Engineer: What is the target?

Analyst: It is a DUF7718 domain-containing protein from Bacteroidota, and the sequence may cover just one domain of it.

Engineer: The binder is an antibody Fv. Where does it sit, given these sequences?

Target: MNEKEFFIYLGNRYSDKIRFHFKKEKGKILDLLVQYESIINEKWVAIVRYDCAHGFFHRDILHPKGDKEKKVIDVPDLKYGFKFAKQDMEDRWEWYKEQYLIKMTNDK

Starting design: VH: EVKLQESGGGLVQPGGSLKLSCATSGFTFDSYDMYWVRQTPEKRLEWVAYIDALPVETYYPDTVKGRFTISRDNAKNTLYLQMSRLKSEDTAMYYCARFKPSNYDSYWGQGTTVTVSS VL: DIVLTQSPSSLSASLGDTITITCHASQNIARFLSWYQQKPGNIPKLLIYKAKNRQTGVPSRFSGSGSGTGFTLTISSLQPEDIATYYCQQRHGYKITFGGGTKLEIK

Predicted starting complex, target first:
């Protein structure tokens, strides 16, 4: 069982990153986490998470009050899940962050 | 050079079907989400279909959901739009488009005309 | 769904004028609004992204502003080649919405 974690920073300020965490065995991905995180109010917060909890690959869009929007992502395997999640976050992280910030101000 | 070329448009009767193709070149097709956008005779621009790069997911506006199907063949670098149960309000120029949010690319084909008329 | 309401629908102006076109979003879209130019017989061309950023090759007489729900495209020192229809566009997740367009004519 090989377990690896690494980060890719987004933008040019080191305040936004994608966390990758996966477990492999004999070349097959058994577990996967891909998570967009941002510094908000001096703390790292998770904004979007892809993982395999409950036996299905899914995306959670996390909200400031702790609720979330969950969607099952129907992929043929976790290699496709990794590629899909990475591309989604690289393309849309600014939009995800702004939606989070909008909800934070609207909830006040 | 990024190139998008639509084909398959034409005249069709209400209730008919038509399949559009978009041949692509000059980029790694299987790395890009793709769109179909139409422009009506009144010059309104309307999104009609989305497909991700793999693909995994497709999305449609309610105006065409259940009647239009977007698909892609990544081995042939080709995007498709299957249109069924066509209505007069589907008359438009249909564009295949590549929109990428991270670098704000916007590439459009020249379009193919679909006319739905008795 | 997000609705973009664009105003005016048509506009006639003289060479050298400064004109403005507005786009109103039915809900807060932050700065994720783009402006497109479509000259007669041509495909749409991206002018402005993220409300105020000019795309490569776009003259500085084109400027964009706004955030939230209200957005403006300004064209100063109007030139003959500016005859076009202008569209605002936004993206919400995977969905795209366009404004109704503003047809600009030069007197």
């Amino acid at each position: 069982m090989n377990e690896k974690e690494f980060f890719i920073y987004l933008g040019n300020r080191y305040s936004d990153k994608i966390r990758f965490h996966f477990k492999k065995e004999k070349g097959k991905i058994l577990d996967l986490l891909v998570q967009y995180e941002s510094i908000i109010n001096e703390k790292w917060v998770a904004i979007v998470r892809y993982d395999c909890a409950h036996g299905f690959f899914h995306r959670d869009i996390l909200h400031p009050k702790g609720d979330k929007e969950k969607k099952v992502i129907d992929v043929p395997d976790l290699k496709y899940g990794f590629k899909f999640a990475k591309q989604d976050m690289e393309d849309r992280w600014e939009w995800y962050k702004e939606q989070y910030l909008i909800k934070m101000t609207n909830d006040k | 050079e990024v190139k998008l070329q639509e084909s398959g448009g034409g005249l069709v009767q209400p209730g008919g079907s038509l399949k559009l193709s978009c041949a692509t070149s000059g980029f790694t097709f299987d790395s890009y989400d793709m769109y179909w956008v139409r422009q009506t005779p009144e010059k309104r621009l309307e999104w009609v279909a989305y497909i991700d790069a793999l693909p995994v997911e497709t999305y449609y506006p309610d105006t065409v959901k259940g009647r239009f199907t977007i698909s892609r063949d990544n081995a042939k670098n080709t995007l498709y739009l299957q249109m069924s149960r066509l209505k007069s309000e589907d008359t438009a120029m249909y564009y295949c488009a590549r929109f990428k949010p991270s670098n704000y690319d916007s590439y459009w084909g020249q379009g193919t005309t679909v006319t739905v008329s008795s | 769904d997000i609705v973009l309401t664009q105003s005016p629908s048509s506009l006639s102006a003289s060479l050298g004028d400064t004109i403005t076109i507005t786009c109103h979003a039915s809900q807060n879209i932050a700065r994720f609004l783009s402006w497109y130019q479509q000259k007669p017989g041509n495909i749409p061309k991206l002018l402005i992204y993220k409300a105020k950023n000019r795309q490569t090759g776009v003259p500085s007489r084109f400027s964009g502003s706004g955030s939230g729900t209200g957005f403006t495209l300004t064209i100063s020192s109007l030139q003959p080649e500016d005859i076009a229809t202008y569209y605002c566009q936004q993206r919400h997740g995977y969905k795209i919405t366009f404004g109704g367009g503003t047809k600009l004519e030069i007197k």

Analyst: On a mostly helical surface running from Y80 to I102, with the strand residues R59 and K71 alongside. It mixes aromatics such as F84 and W95 with charges such as D91, R92, E94 and E98. All structures and outcomes here are computed predictions, not laboratory measurements. H: and L: mark the binder's heavy and light chains, target residues have no prefix, and numbering is sequential along each chain.

Engineer: The first trial is H:A53R, in CDR-H2. What happens?

Analyst: Predicted binding is stronger, and this becomes the running best. The alanine only grazes Q87, whereas arginine lies against it and forms a salt bridge with D91. That reach and charge apparently outweigh losing the H:K100 bridge to D91 and the H:S31 backbone hydrogen bond to Q87.

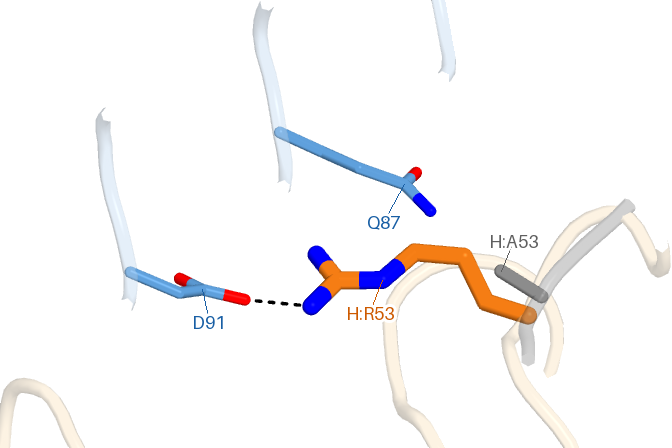
H:A53R beside Q87 and D91, with the old side chain gray, the new one orange and target residues blue. Dashes in these pictures mark polar contacts in a single prediction; only those that persist from model to model count as bonds in the text.

Engineer: And H:D52S, next door?

Analyst: It ranks worse, so the aspartate stays. H:D52 packs against F84 and hydrogen-bonds to Q87, while serine hardly reaches F84 and drops the bond. New polar contacts elsewhere, including H:E57 with R59, seem not to compensate.

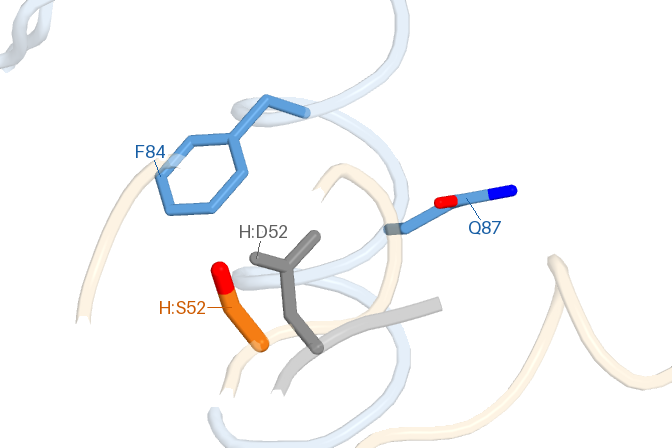
H:D52S with target residues F84 and Q87.

Engineer: What about H:D33G in CDR-H1?

Analyst: That is expected to be a weaker binder and is set aside. H:D33 sits near the like-charged D91 but forms a salt bridge with R92. Glycine does neither, and packing by H:V56 and H:P101 also slips. The bridge is probably worth more than the repulsion costs.

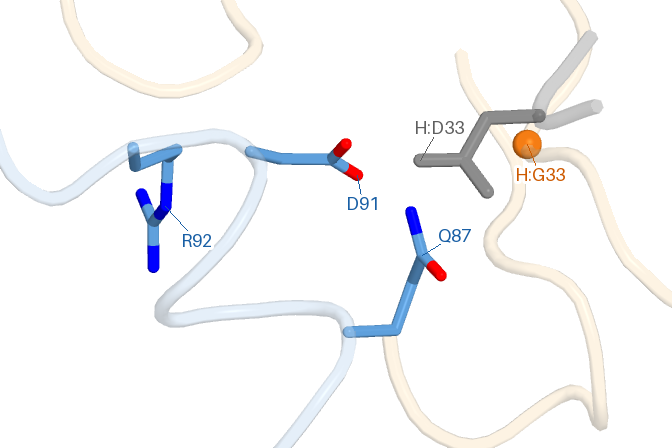
H:D33G with Q87, D91 and R92.

Engineer: How does L:H92G, in CDR-L3, fare?

Analyst: It ranks better and becomes the running best. Histidine packs against W95, whereas glycine merely brushes R92 and W95. H:Y59 gains a hydrogen bond to R59, but the contacts don't clearly explain the improvement. Removing bulk may let the loop settle more comfortably.

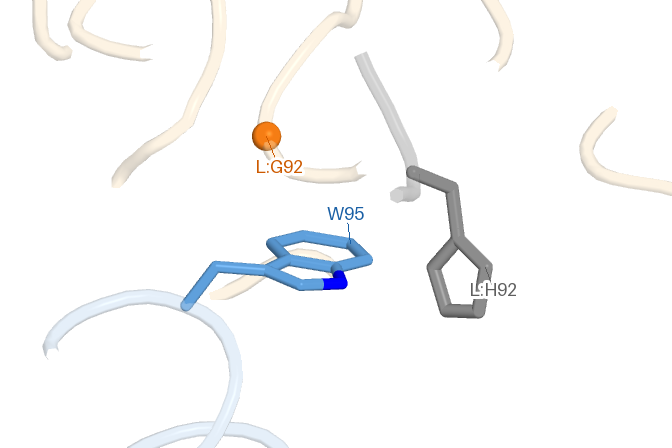
L:H92G near W95, with the old binder superimposed on the new pose.

Engineer: Next is L:G93I, in the same loop.

Analyst: Predicted binding is essentially unchanged, so the glycine remains. Where glycine skims the surface, isoleucine packs against R92, W95 and Y96, and its backbone hydrogen-bonds to R92. However, L:Y94 loses its bonds to R59 and D88, and H:Y59 its bond to R59. Gains and losses may cancel.

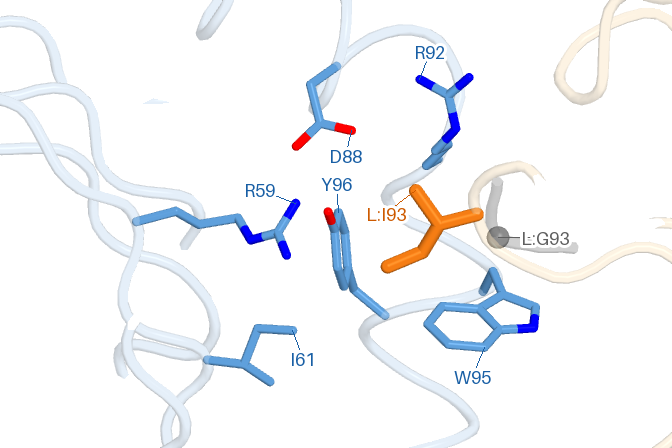
L:G93I among R59, I61, D88, R92, W95 and Y96.

Engineer: What if L:F32L in CDR-L1 comes together with L:G92V?

Analyst: The pair ranks far worse and is dropped. The model cannot place the binder with confidence, so there are no new contacts to read. Leucine removes an aromatic ring that lay across E94, W95 and E98, while valine adds branched bulk near R92 and W95. Either could be responsible.

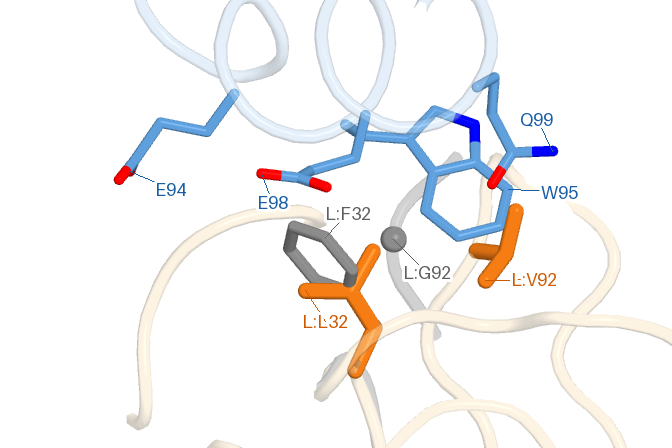
L:F32L and L:G92V with E94, W95, E98 and Q99, the variant overlaid on the earlier design's pose.

Engineer: And H:P101H in CDR-H3, with L:R31Y in CDR-L1?

Analyst: Predicted binding is stronger, and both replacements enter the running best. L:R31 has little contact with E98 despite its opposite charge, whereas tyrosine packs against it. H:H101 only brushes D91 and R92, much as proline brushed D91, and H:Y59 loses its bond to R59. The tyrosine's packing is a plausible contributor, but neither replacement is tested alone.

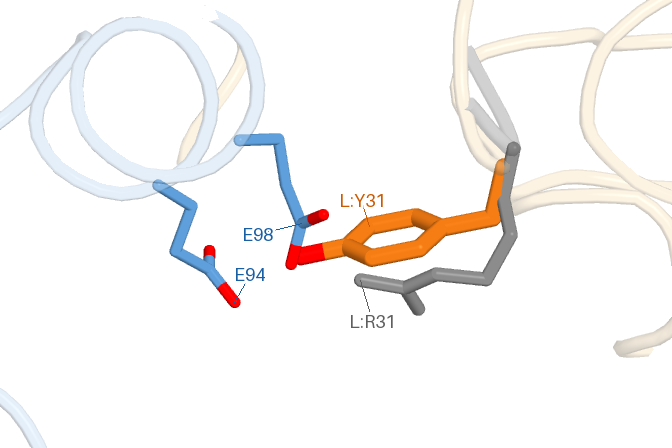
L:R31Y with E94 and E98.

Engineer: What comes of H:E57D in CDR-H2, plus L:Y31I?

Analyst: This is expected to be a much weaker binder, so neither is kept. The shorter aspartate retains the K71 salt bridge but leaves F84, and isoleucine makes no lasting contact where tyrosine met E98. H:D52 and H:L54 also lose Q87. Reduced packing on both chains may explain the drop, though the blame cannot be divided.

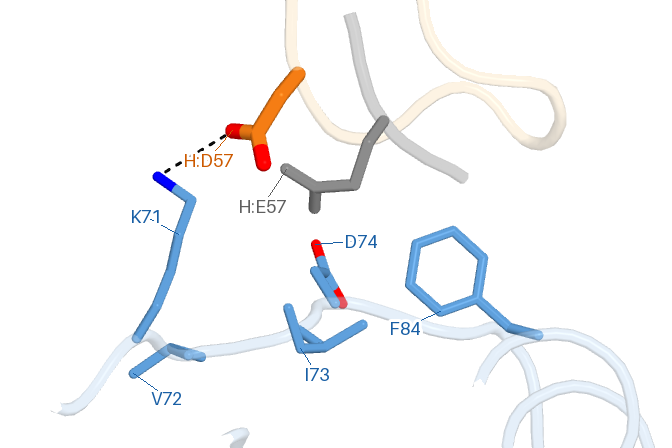
H:E57D with K71, V72, I73, D74 and F84.

Engineer: How about L:G93L?

Analyst: It ranks about level, and the running best stands. Unlike glycine, leucine packs against W95 and Y96, with a backbone hydrogen bond to R92. H:R53 gains a bond to Q87, while H:D52 and H:L54 lose touch with it. As with isoleucine, filling this space seems to trade contacts without a net gain.

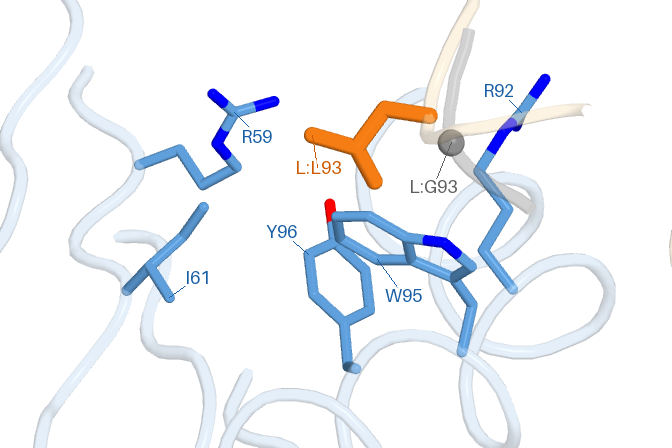
L:G93L among R59, I61, R92, W95 and Y96.

Engineer: Then H:V56T, in CDR-H2?

Analyst: Predicted binding holds steady, and the replacement is not adopted. Valine rests on V75 and F84, while the similarly shaped but more polar threonine meets I73 in a shifted pose. H:R53 picks up F84 and H:D30 bridges to K83, as H:L54 loses K83 and Q87. The loop appears to have a comparable alternative fit.

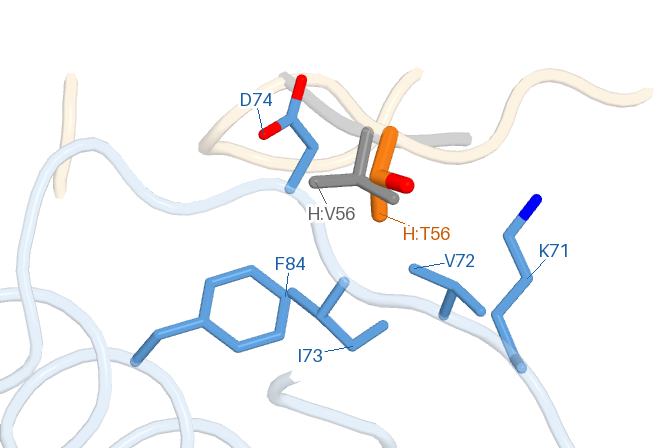
H:V56T with K71, V72, I73, D74 and F84, the old binder superimposed on the new pose.

Engineer: What does H:E57L do?

Analyst: It ranks about the same, so glutamate stays. Leucine gives up the K71 salt bridge but packs against both K71 and F84. The charge therefore looks dispensable. Reaching F84 may matter more, which would fit the aspartate result, although that trial includes another replacement.

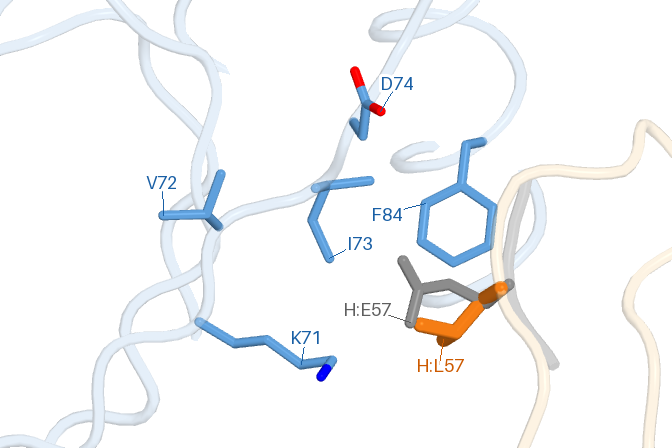
H:E57L with K71, V72, I73, D74 and F84.

Engineer: Now H:S102I in CDR-H3, with L:Y94K in CDR-L3.

Analyst: Predicted binding barely moves, and neither is carried forward. Isoleucine packs against D91, which serine only grazes. Lysine keeps tyrosine's packing on R92 and trades its hydrogen bonds to R59 and D88 for a salt bridge with D88. It also brings positive charge close to R59 and R92, which may offset the attraction.

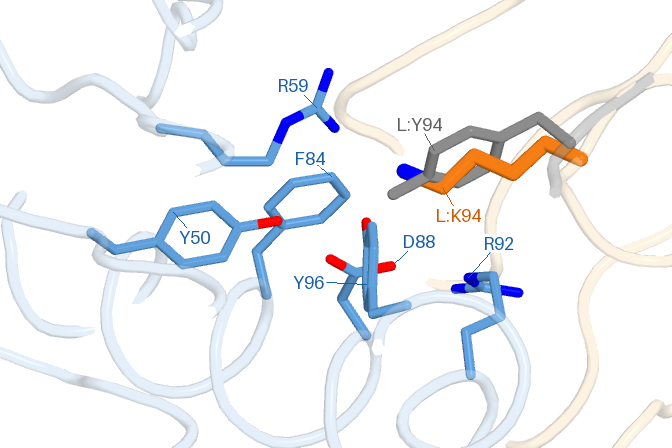
L:Y94K among the target's Y50, R59, F84, D88, R92 and Y96.

Engineer: And H:L54V in CDR-H2, with L:A30D in CDR-L1?

Analyst: That variant ranks far worse and is discarded. Leucine spans Y80, K83, F84 and Q87, but the shorter valine reaches only F84. Aspartate still packs against E98 as alanine does, yet it puts negative charge beside negative charge. Lost packing and repulsion are both plausible causes, and this trial cannot separate them.

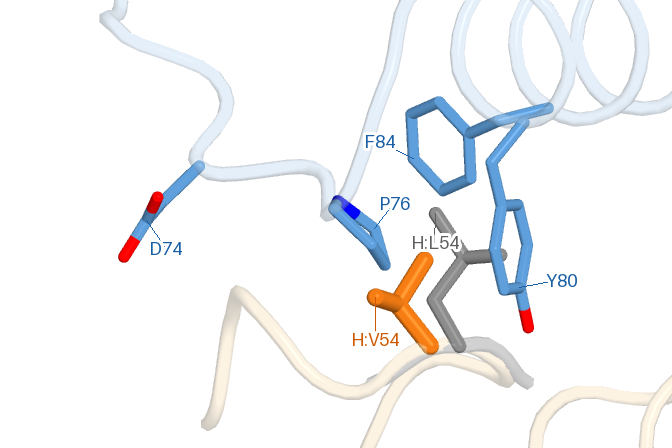
H:L54V with D74, P76, Y80 and F84, the old binder superimposed on the new pose.

Engineer: What about L:Y94S alone?

Analyst: It is expected to bind about as well, leaving the running best in place. Serine gives up the hydrogen bonds to R59 and D88 and scarcely meets R92, and H:Y50 loses its bond to R92. The tyrosine looks well connected but apparently adds little overall.

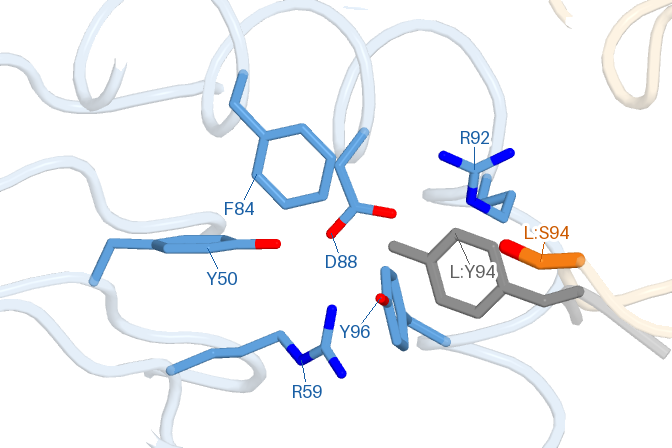
L:Y94S among the target's Y50, R59, F84, D88, R92 and Y96.

Engineer: And L:I29L, in CDR-L1?

Analyst: The ranking is effectively unchanged, so isoleucine stays. Both isomers make only glancing contact with W95, which suggests a marginal role at the interface. The H:Y50 bond to R92 disappears again without evident cost.

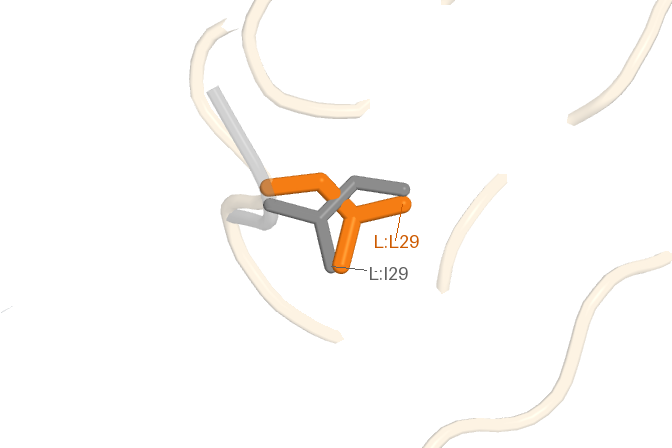
L:I29L, with no target residue near enough to be drawn.

Engineer: How does H:Y35Q in CDR-H1 do alongside L:F32W?

Analyst: Predicted binding is weaker, and the pair is not kept. Glutamine loses tyrosine's faint contact with R92. Tryptophan, though larger than phenylalanine, covers E94 and W95 but no longer E98. The H:D33 salt bridge to R92 also goes, as it does with H:D33G, and new contacts to R59 seem not to make up for it. Neither replacement can be singled out.

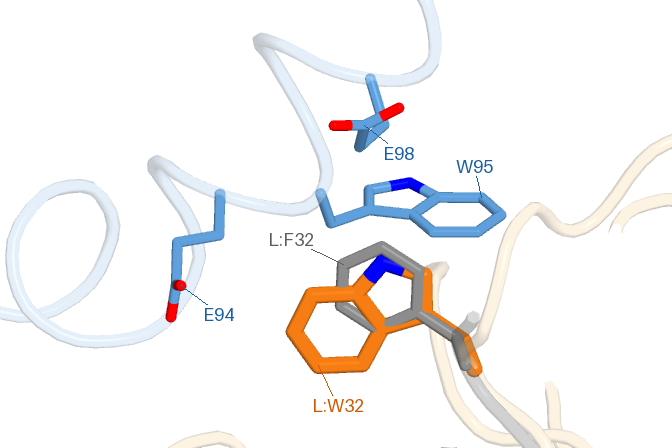
L:F32W with E94, W95 and E98.

Engineer: What about H:Y50F in CDR-H2, with L:Y94L?

Analyst: It ranks on a par with the running best, which stands. Without the hydroxyl, H:F50 loses the bond to R92 and has no stable target contact. Leucine still packs against R92, but its side chain cannot hydrogen-bond to R59 or D88. Both hydroxyls appear dispensable, in line with L:Y94S.

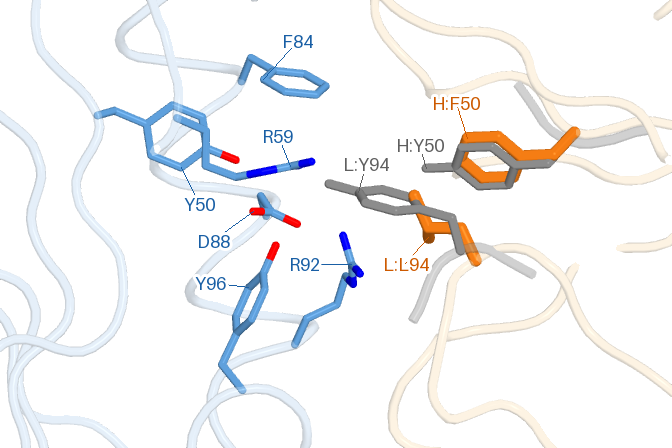
L:Y94L and H:Y50F with the target's Y50, R59, F84, D88, R92 and Y96.

Engineer: Which design comes out best overall?

Analyst: The one carrying H:A53R, H:P101H, L:R31Y and L:H92G. It ranks far better than the start, and its predicted interface is confident.

Its sequence is: VH: EVKLQESGGGLVQPGGSLKLSCATSGFTFDSYDMYWVRQTPEKRLEWVAYIDRLPVETYYPDTVKGRFTISRDNAKNTLYLQMSRLKSEDTAMYYCARFKHSNYDSYWGQGTTVTVSS VL: DIVLTQSPSSLSASLGDTITITCHASQNIAYFLSWYQQKPGNIPKLLIYKAKNRQTGVPSRFSGSGSGTGFTLTISSLQPEDIATYYCQQRGGYKITFGGGTKLEIK

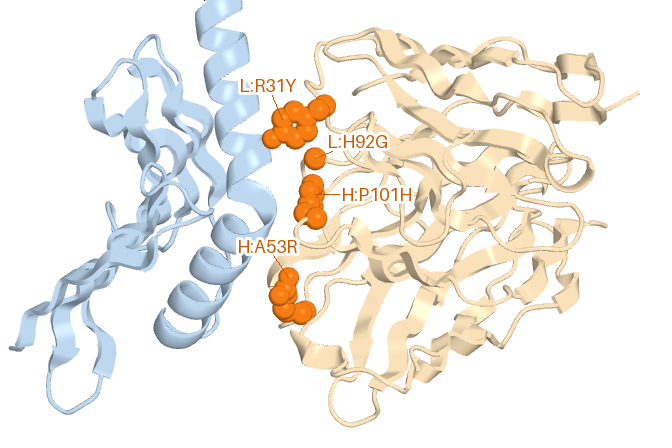
The whole final complex, with the target pale blue, the binder pale orange and side chains that differ from the start as orange spheres.

Engineer: So what does this target want from a binder?

Analyst: The predictions favor complementary charges at the middle of the helical face, with H:R53 reaching D91 and H:D33 paired with R92. Beside them, they favor H:D52 against F84 and Q87, and glycine over histidine at L:92. These preferences rest on single replacements.

Paired replacements give less certain support for packing on either side: a long hydrophobic H:L54 across Y80 to Q87, a side chain at H:57 that reaches F84, charged or not, and the aromatics L:Y31 and L:F32 over E94, W95 and E98. H:H101 arrives with L:Y31, so its own value is unknown. H:56, L:29, L:93 and L:94 tolerate the alternatives tried, with no predicted gain.

The predictions argue against removing the aspartates at H:33 and H:52. More tentatively, they disfavor shortening H:L54, replacing the CDR-L1 aromatics, restoring bulk at L:92 or placing an acid beside E98.